# Minibinder variants against a VOC domain-containing protein

The target is a VOC domain-containing protein from Pseudomonadota.

Target sequence: MKRLHIHMSVEDLSRSIGFYSALFASQPTMVKSDYAKWMLEDPRVNFAISTRGREPGLDHLGIQVETGDELQEVYARLRQAGGDIIEQGQTTCCYARSEKSWIDDPAGIAWETFRTTGESTDYGDGSGENGARVAHEKPAEKPSACCAPQAAPKQSSACC

Starting binder: SEEESFERFLRLLAQASIDQLRNGGSVVIADRFIKIAAAVVAFTGSPKLKRVYEELKAEHDRVKAEVARQ

Modelled complex:
Amino acid sequence: MKRLHIHMSVEDLSRSIGFYSALFASQPTMVKSDYAKWMLEDPRVNFAISTRGREPGLDHLGIQVETGDELQEVYARLRQAGGDIIEQGQTTCCYARSEKSWIDDPAGIAWETFRTTGESTDYGDGSGENGARVAHEKPAEKPSACCAPQAAPKQSSACC
Amino acid sequence: SEEESFERFLRLLAQASIDQLRNGGSVVIADRFIKIAAAVVAFTGSPKLKRVYEELKAEHDRVKAEVARQ
């Protein structure tokens, strides 16, 4: 069972929490000083905001899966379509540990495919255990991409 | 149904976009909501949601053009 993930970079976390809580008629599932997340059930969306990026906007999209088999199934489809998948293995970002990969779509939007494997007390830097570092393309050439390995400073990476 | 839930979500996003445009908000922010709506259609693969999205995007584009003339 898969869930759509959306990550928005925002200027003012408190103001944005107020806005999105009203829009979704739901309080965030998780709130930190630099990050908030709504795990919506109607529809099933993982909606996250953070202040870690320097420019407000859509930071990335993603497909959250529940099992390693689902993860490998998505990877196989993307490879068959000729996509260049960059696997990171186990990664810590956005107060979560996850196994993930990145691909850019034809419009240049970064998509992560990930399975959350645990929580973290630290935001994390998005670096993969296999040492893979990925600069994924951003809509506006911004240094901060979410959980993707980037050339951006450690704390500027917003993640799932 | 999940399709009905995503349709409601599309309509929320489209309304947020139109509100940005009509209340002197950022066109860039309004366009972001439409990009999210497009992602919903791509994620679900629903022909019905694609038609809904196309109608909502057409309204978004009309309002955007209307505001730009003011």

Every complex described here is a computed model, so the binding outcomes drawn from it are predictions, not measurements.

## Helices 1 and 2 against the target's strands

Step 1 makes S5R/I36T/A39M in the starting binder, which is the initial working design, and the result is a large predicted loss. Before the swaps, binder S5 hydrogen-bonds to target D42, I36 rests on target I6 and L58, and A39 meets target L61 and W111. The variant cannot be placed reliably on the target, and the effects of the swaps cannot be separated.

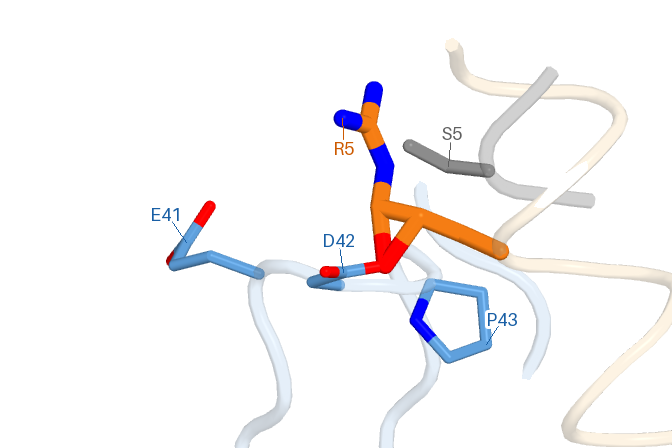
S5R beside target E41, D42 and P43, with the old side chain in gray, the new one in orange and target residues in blue. Dashes in these pictures mark polar contacts in a single prediction; some don't hold up in repeat predictions, and the text doesn't count them.

Step 2, F6H/L12F, is predicted to bind much worse. In the working design, F6 lies against target P43 and V45, and L12 against target L23. No convincing complex emerges, perhaps because histidine is more polar, the new phenylalanine is bulkier, or both.

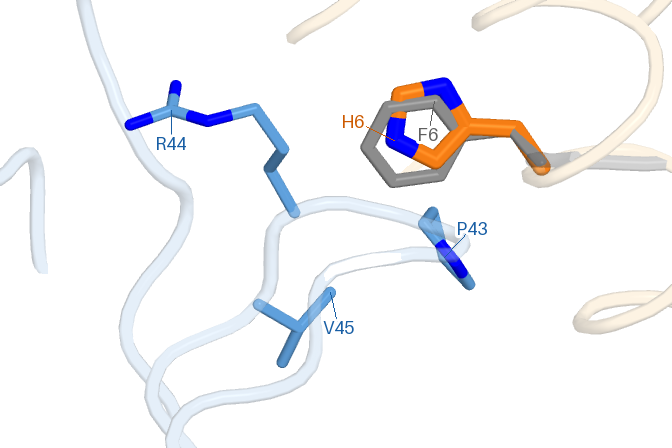
F6H overlaid on the earlier design's pose, near target P43, R44 and V45.

Step 3 tries F9L alone, a predicted loss. Binder F9 sits among the nonpolar target residues I6, F24, P43 and V45, whereas leucine leaves the binding mode uncertain. Leucine is also hydrophobic, so the ring's size and shape probably matter.

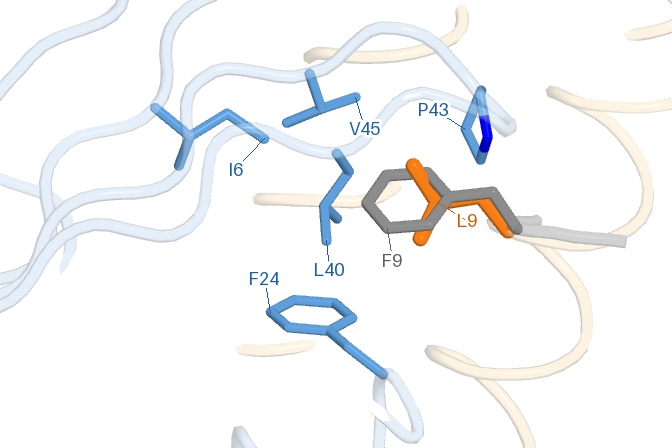
F9L among target I6, F24, L40, P43 and V45.

## Helix 1 at the target's D42–P43 loop

Step 4 isolates S5R, which is predicted to be neutral and is not kept. A salt bridge to target D42 replaces the serine's hydrogen bond, and binder E2 gains a hydrogen bond to the backbone of target R44. Possibly offsetting this, F9 loses target I6 and A39 loses target W111. The loss in step 1 therefore likely involves I36T, A39M or both.

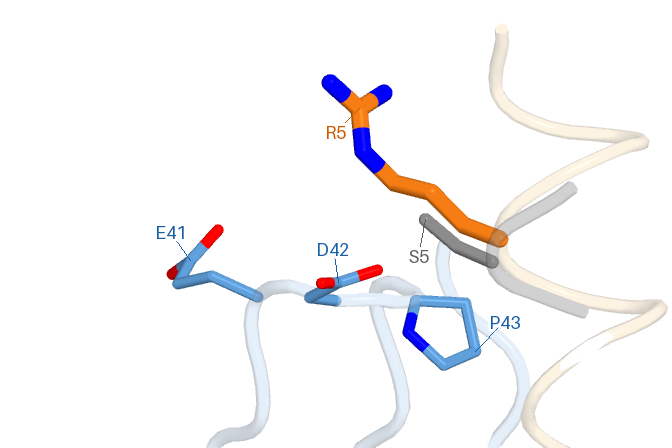
S5R next to target E41, D42 and P43.

In step 5, F6W gives a large predicted gain. Tryptophan keeps the contacts with target P43 and V45 and reaches target L4, while binder F33 gains contact with target Y20. The larger ring plausibly buries more nonpolar surface. F6W enters the working design.

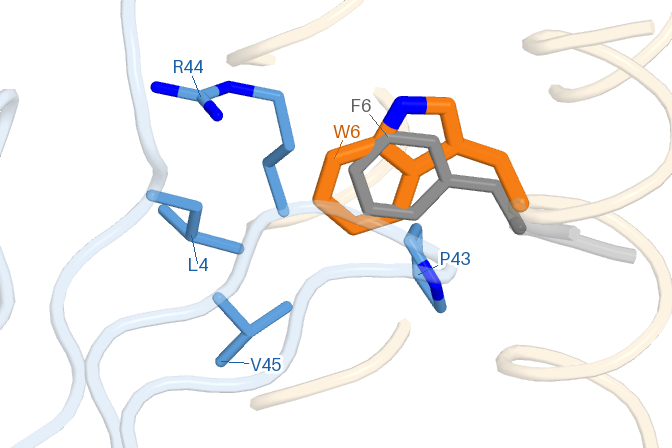
F6W with target L4, P43, R44 and V45.

## The hydrophobic face and its flanking loops

Step 6, S5F/R32F, is predicted to be strongly deleterious. Binder S5 hydrogen-bonds to target D42, while R32 bonds to the backbone of target P56 and lies along target M8 and G57. Phenylalanine side chains can form neither bond, which may be why no dependable fit is found.

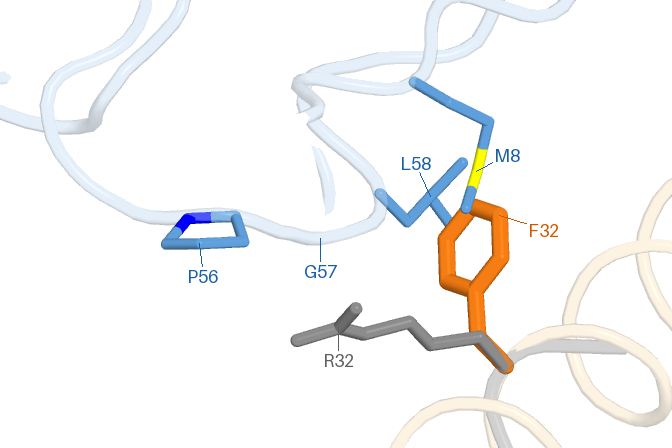
R32F superimposed on the earlier pose, with target M8, P56, G57 and L58.

Step 7 combines F9I/A16E/F43H for a large predicted loss. It removes the binder's F9 ring from target F24, P43 and V45, adds charge where A16 grazes target L23, and puts a more polar ring where F43 meets target K2, R3, L4 and I63. Any of these could contribute, and the variant's placement is unresolved.

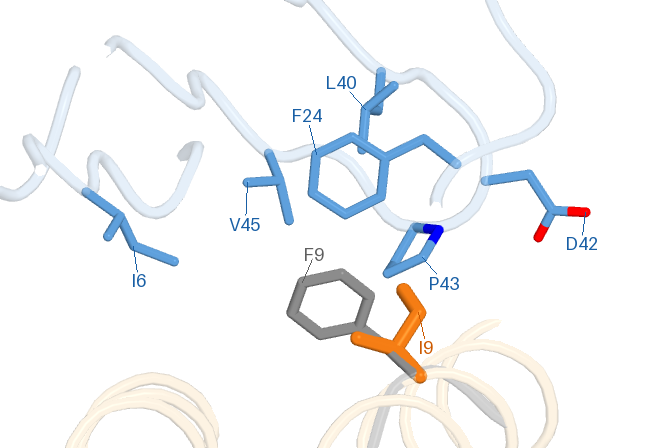
F9I laid onto the earlier pose, near target I6, F24, P43 and V45.

With W6D in step 8, the binder is predicted to bind far worse. Tryptophan covers target L4, P43 and V45, while aspartate yields no trustworthy complex. A short, charged side chain is probably a poor partner for this nonpolar patch.

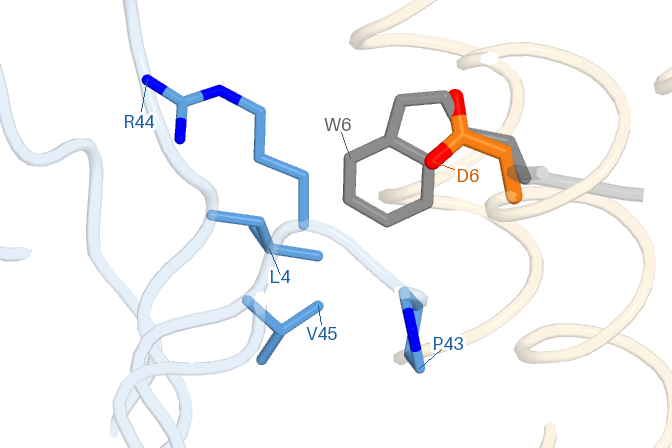
W6D beside target L4, P43, R44 and V45.

Step 9, R32V/A39I, is predicted to be deleterious. Binder V32 retains target M8 but gives up target G57 and the backbone hydrogen bond to target P56. Binder I39 touches target L61 and W111 just as alanine does, and A16 settles against target L23. The missing bond or crowding at position 39 could be responsible.

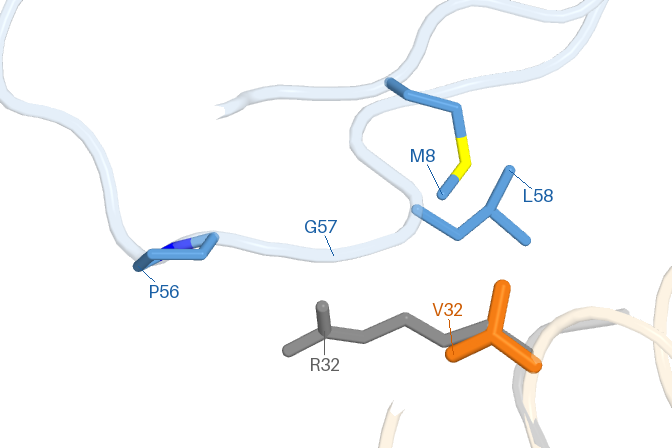
R32V with target M8, P56, G57 and L58.

Step 10 makes the single swap F43D, a large predicted loss. The binder's ring lies across target K2, R3, L4 and I63, and without it the binder has no well-defined position. Although the target's lysine and arginine might attract an acid, nonpolar packing appears to count for more.

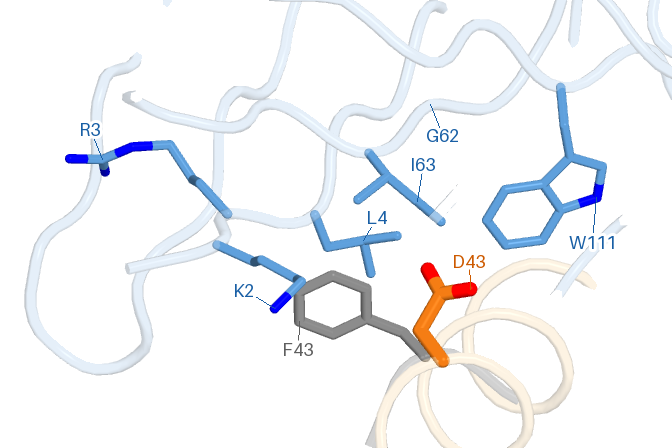
F43D overlaid on the earlier pose, near target K2, R3, L4 and I63.

Step 11, W6N/F33L/A39F, is predicted to bind much worse. It strips the binder's W6 ring from target L4, P43 and V45 and its F33 ring from target F19 and Y20, and adds bulk facing target L61 and W111. The resulting model is too uncertain to show which change matters most.

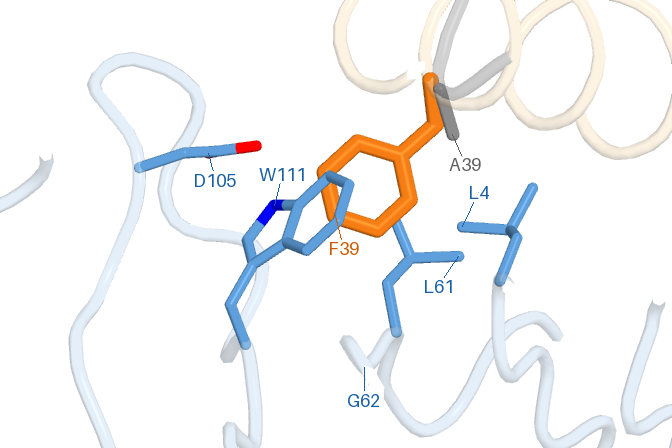
A39F superimposed on the earlier pose, near target L4, L61 and W111.

Step 12 brings W6F/R32S/F33H and a predicted gain. Binder S32 keeps target M8 and G57, adds target L58, and hydrogen-bonds to that residue's backbone instead of P56's. Binder H33 gives up target F19 but hydrogen-bonds to target Y20. Elsewhere, A16 gains target L23 and I29 gains target M8 and P56, while position 6 loses target L4.

Since W6F reverses a favorable swap, the gain probably comes from the helix 2 pair, though neither is tested alone. All three swaps pass into the working design.

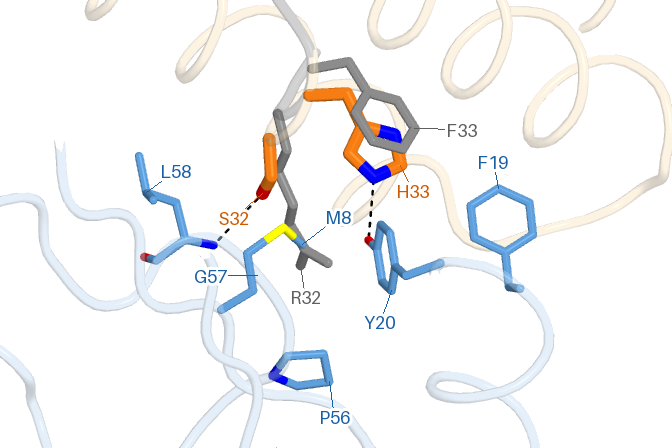
R32S and F33H with target M8, F19, Y20, P56, G57 and L58.

## The binder's aromatic positions and their neighbors

Step 13, F6Y/S17A/K48R, is predicted to be neutral and is set aside. Binder Y6 holds target P43 but loses target V45, at no evident net cost. Binder positions 17 and 48 make no lasting contact with the target before or after.

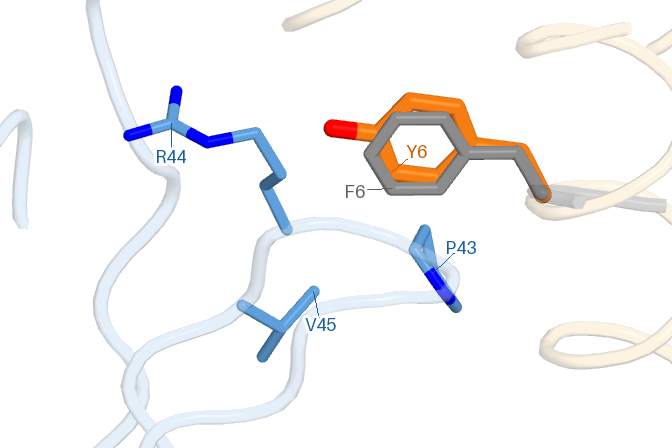
F6Y beside target P43, R44 and V45.

In step 14, F6M/Q20F/F43D is predicted to bind worse. Binder F20 rests on target F19, which glutamine only brushes, but M6 loses target V45 and D43 lets go of target K2, R3 and L4. Binder K35, I36 and A39 also lose target L58, M8 and L61, respectively. This loosening of helix 2 is consistent with the effect of F43D alone.

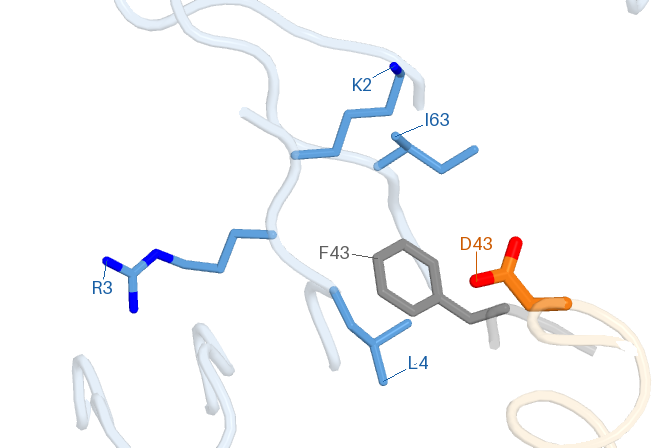
F43D with target K2, R3, L4 and I63.

Step 15, F6W/L13M, is predicted to be beneficial. Binder W6 extends from target P43 and V45 to target L4 and R44. Binder M13 reaches target F24, where leucine has no steady contact, and L12 joins it there, although I29 loses target P56. Step 5 supports a role for tryptophan, but methionine's share is unknown. Both are carried forward.

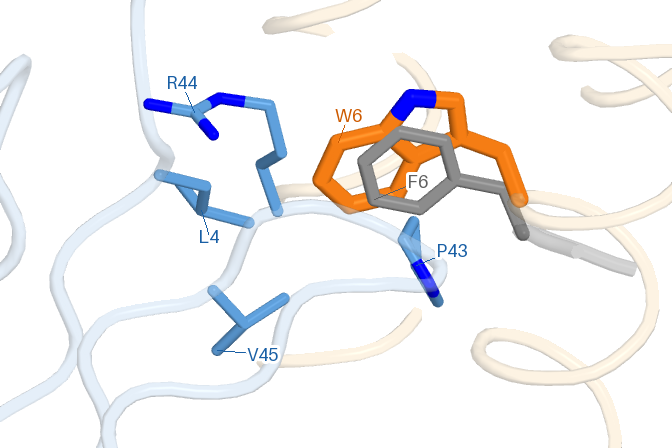
F6W against target L4, P43, R44 and V45.

A large predicted loss follows W6Y/L12F/F43K in step 16. The swaps alter three packing sites at once: W6 around target P43, L12 on target L23 and F24, and F43 beside target K2 and R3, which might repel a lysine. No reliable arrangement emerges. L12F also appears in step 2, but never alone.

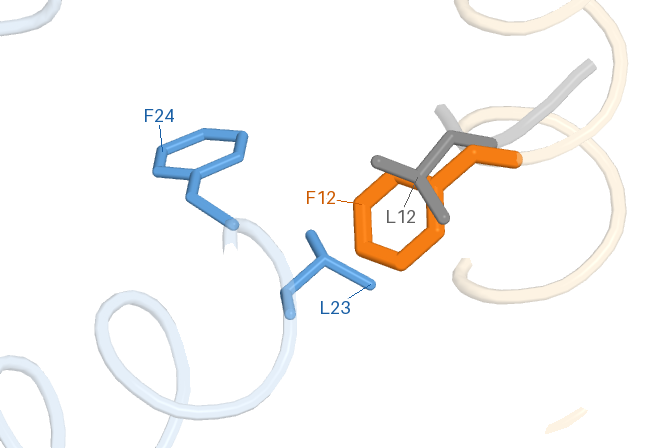
L12F laid onto the earlier pose, with target L23 and F24.

Step 17, F9M/H33V, is predicted to bind worse. Binder M9 keeps target F24 and P43 but loses target I6 and V45, and V33 loses both target F19 and the hydrogen-bonded Y20. Binder M13, A16 and I29 pick up contacts while W6, L12 and I36 shed some, a rearrangement that apparently cannot replace the two rings.

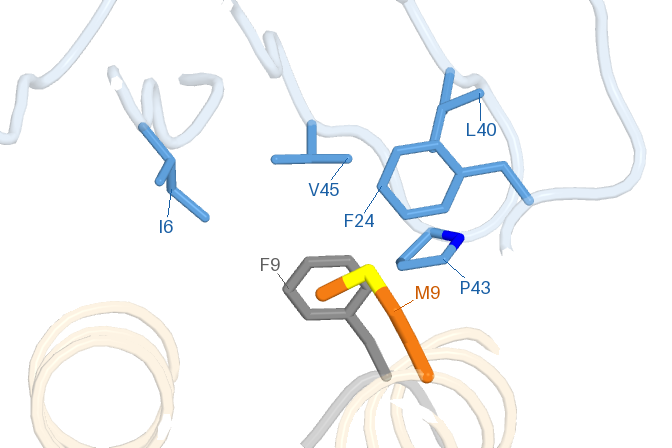
F9M among target I6, F24, L40, P43 and V45.

Step 18, W6H/G25E, is predicted to bind about as well as the working design, which stays unchanged. Binder H6 keeps target P43 but loses target L4, R44 and V45, while F9 gains target L40. Loop position 25 of the binder has no steady target contact either way. The contacts do not explain why losing tryptophan costs so little here.

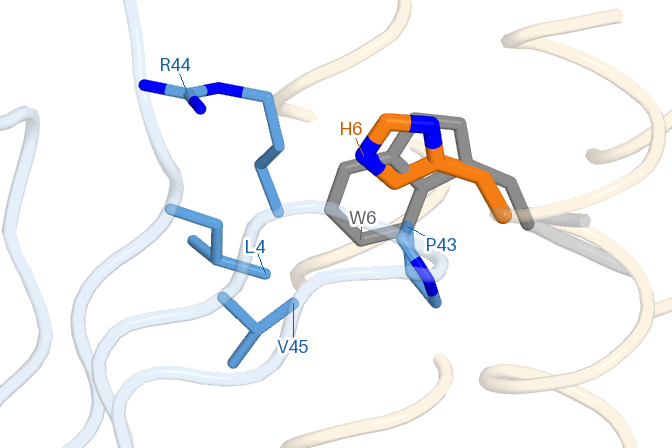
W6H beside target L4, P43, R44 and V45.

## The whole interface

The best design is the one from step 15. It carries F6W/L13M/R32S/F33H, has a confidently modeled interface and is predicted to bind far better than the start.

Final binder: SEEESWERFLRLMAQASIDQLRNGGSVVIADSHIKIAAAVVAFTGSPKLKRVYEELKAEHDRVKAEVARQ

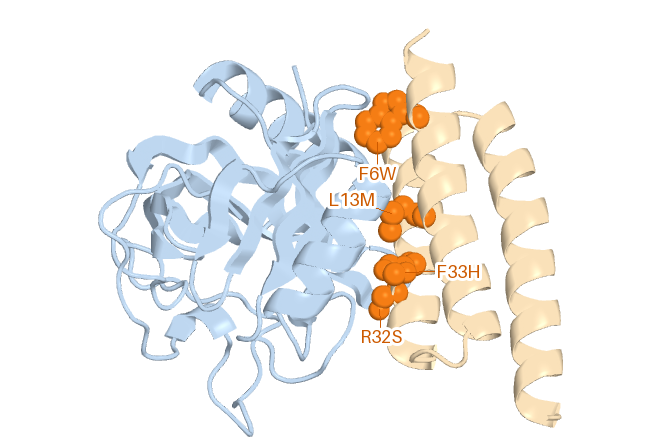
The final complex, with the target in pale blue, the binder in pale orange and side chains that differ from the start as orange spheres.

The predictions favor a hydrophobic face anchored by aromatic rings: binder F9 among target I6, F24, P43 and V45, and binder F43 across target K2, R3, L4 and I63. At binder position 6, tryptophan makes the broadest contact, though phenylalanine, tyrosine and histidine are tolerated in some combinations. Binder L12, M13 and A16 cover target L23 and F24, while I36 and a small A39 lie on the target's strands.

Around that face, the models favor polar partners: binder S5 and R8 at target D42, a small S32 bonded to the backbone of target L58, and H33 bonded to target Y20. They disfavor aspartate at binder positions 6 and 43 and loss of the ring at 9. Extra bulk at 12 or 39 and nonpolar side chains at 32 also look best avoided, although that evidence comes only from combined swaps.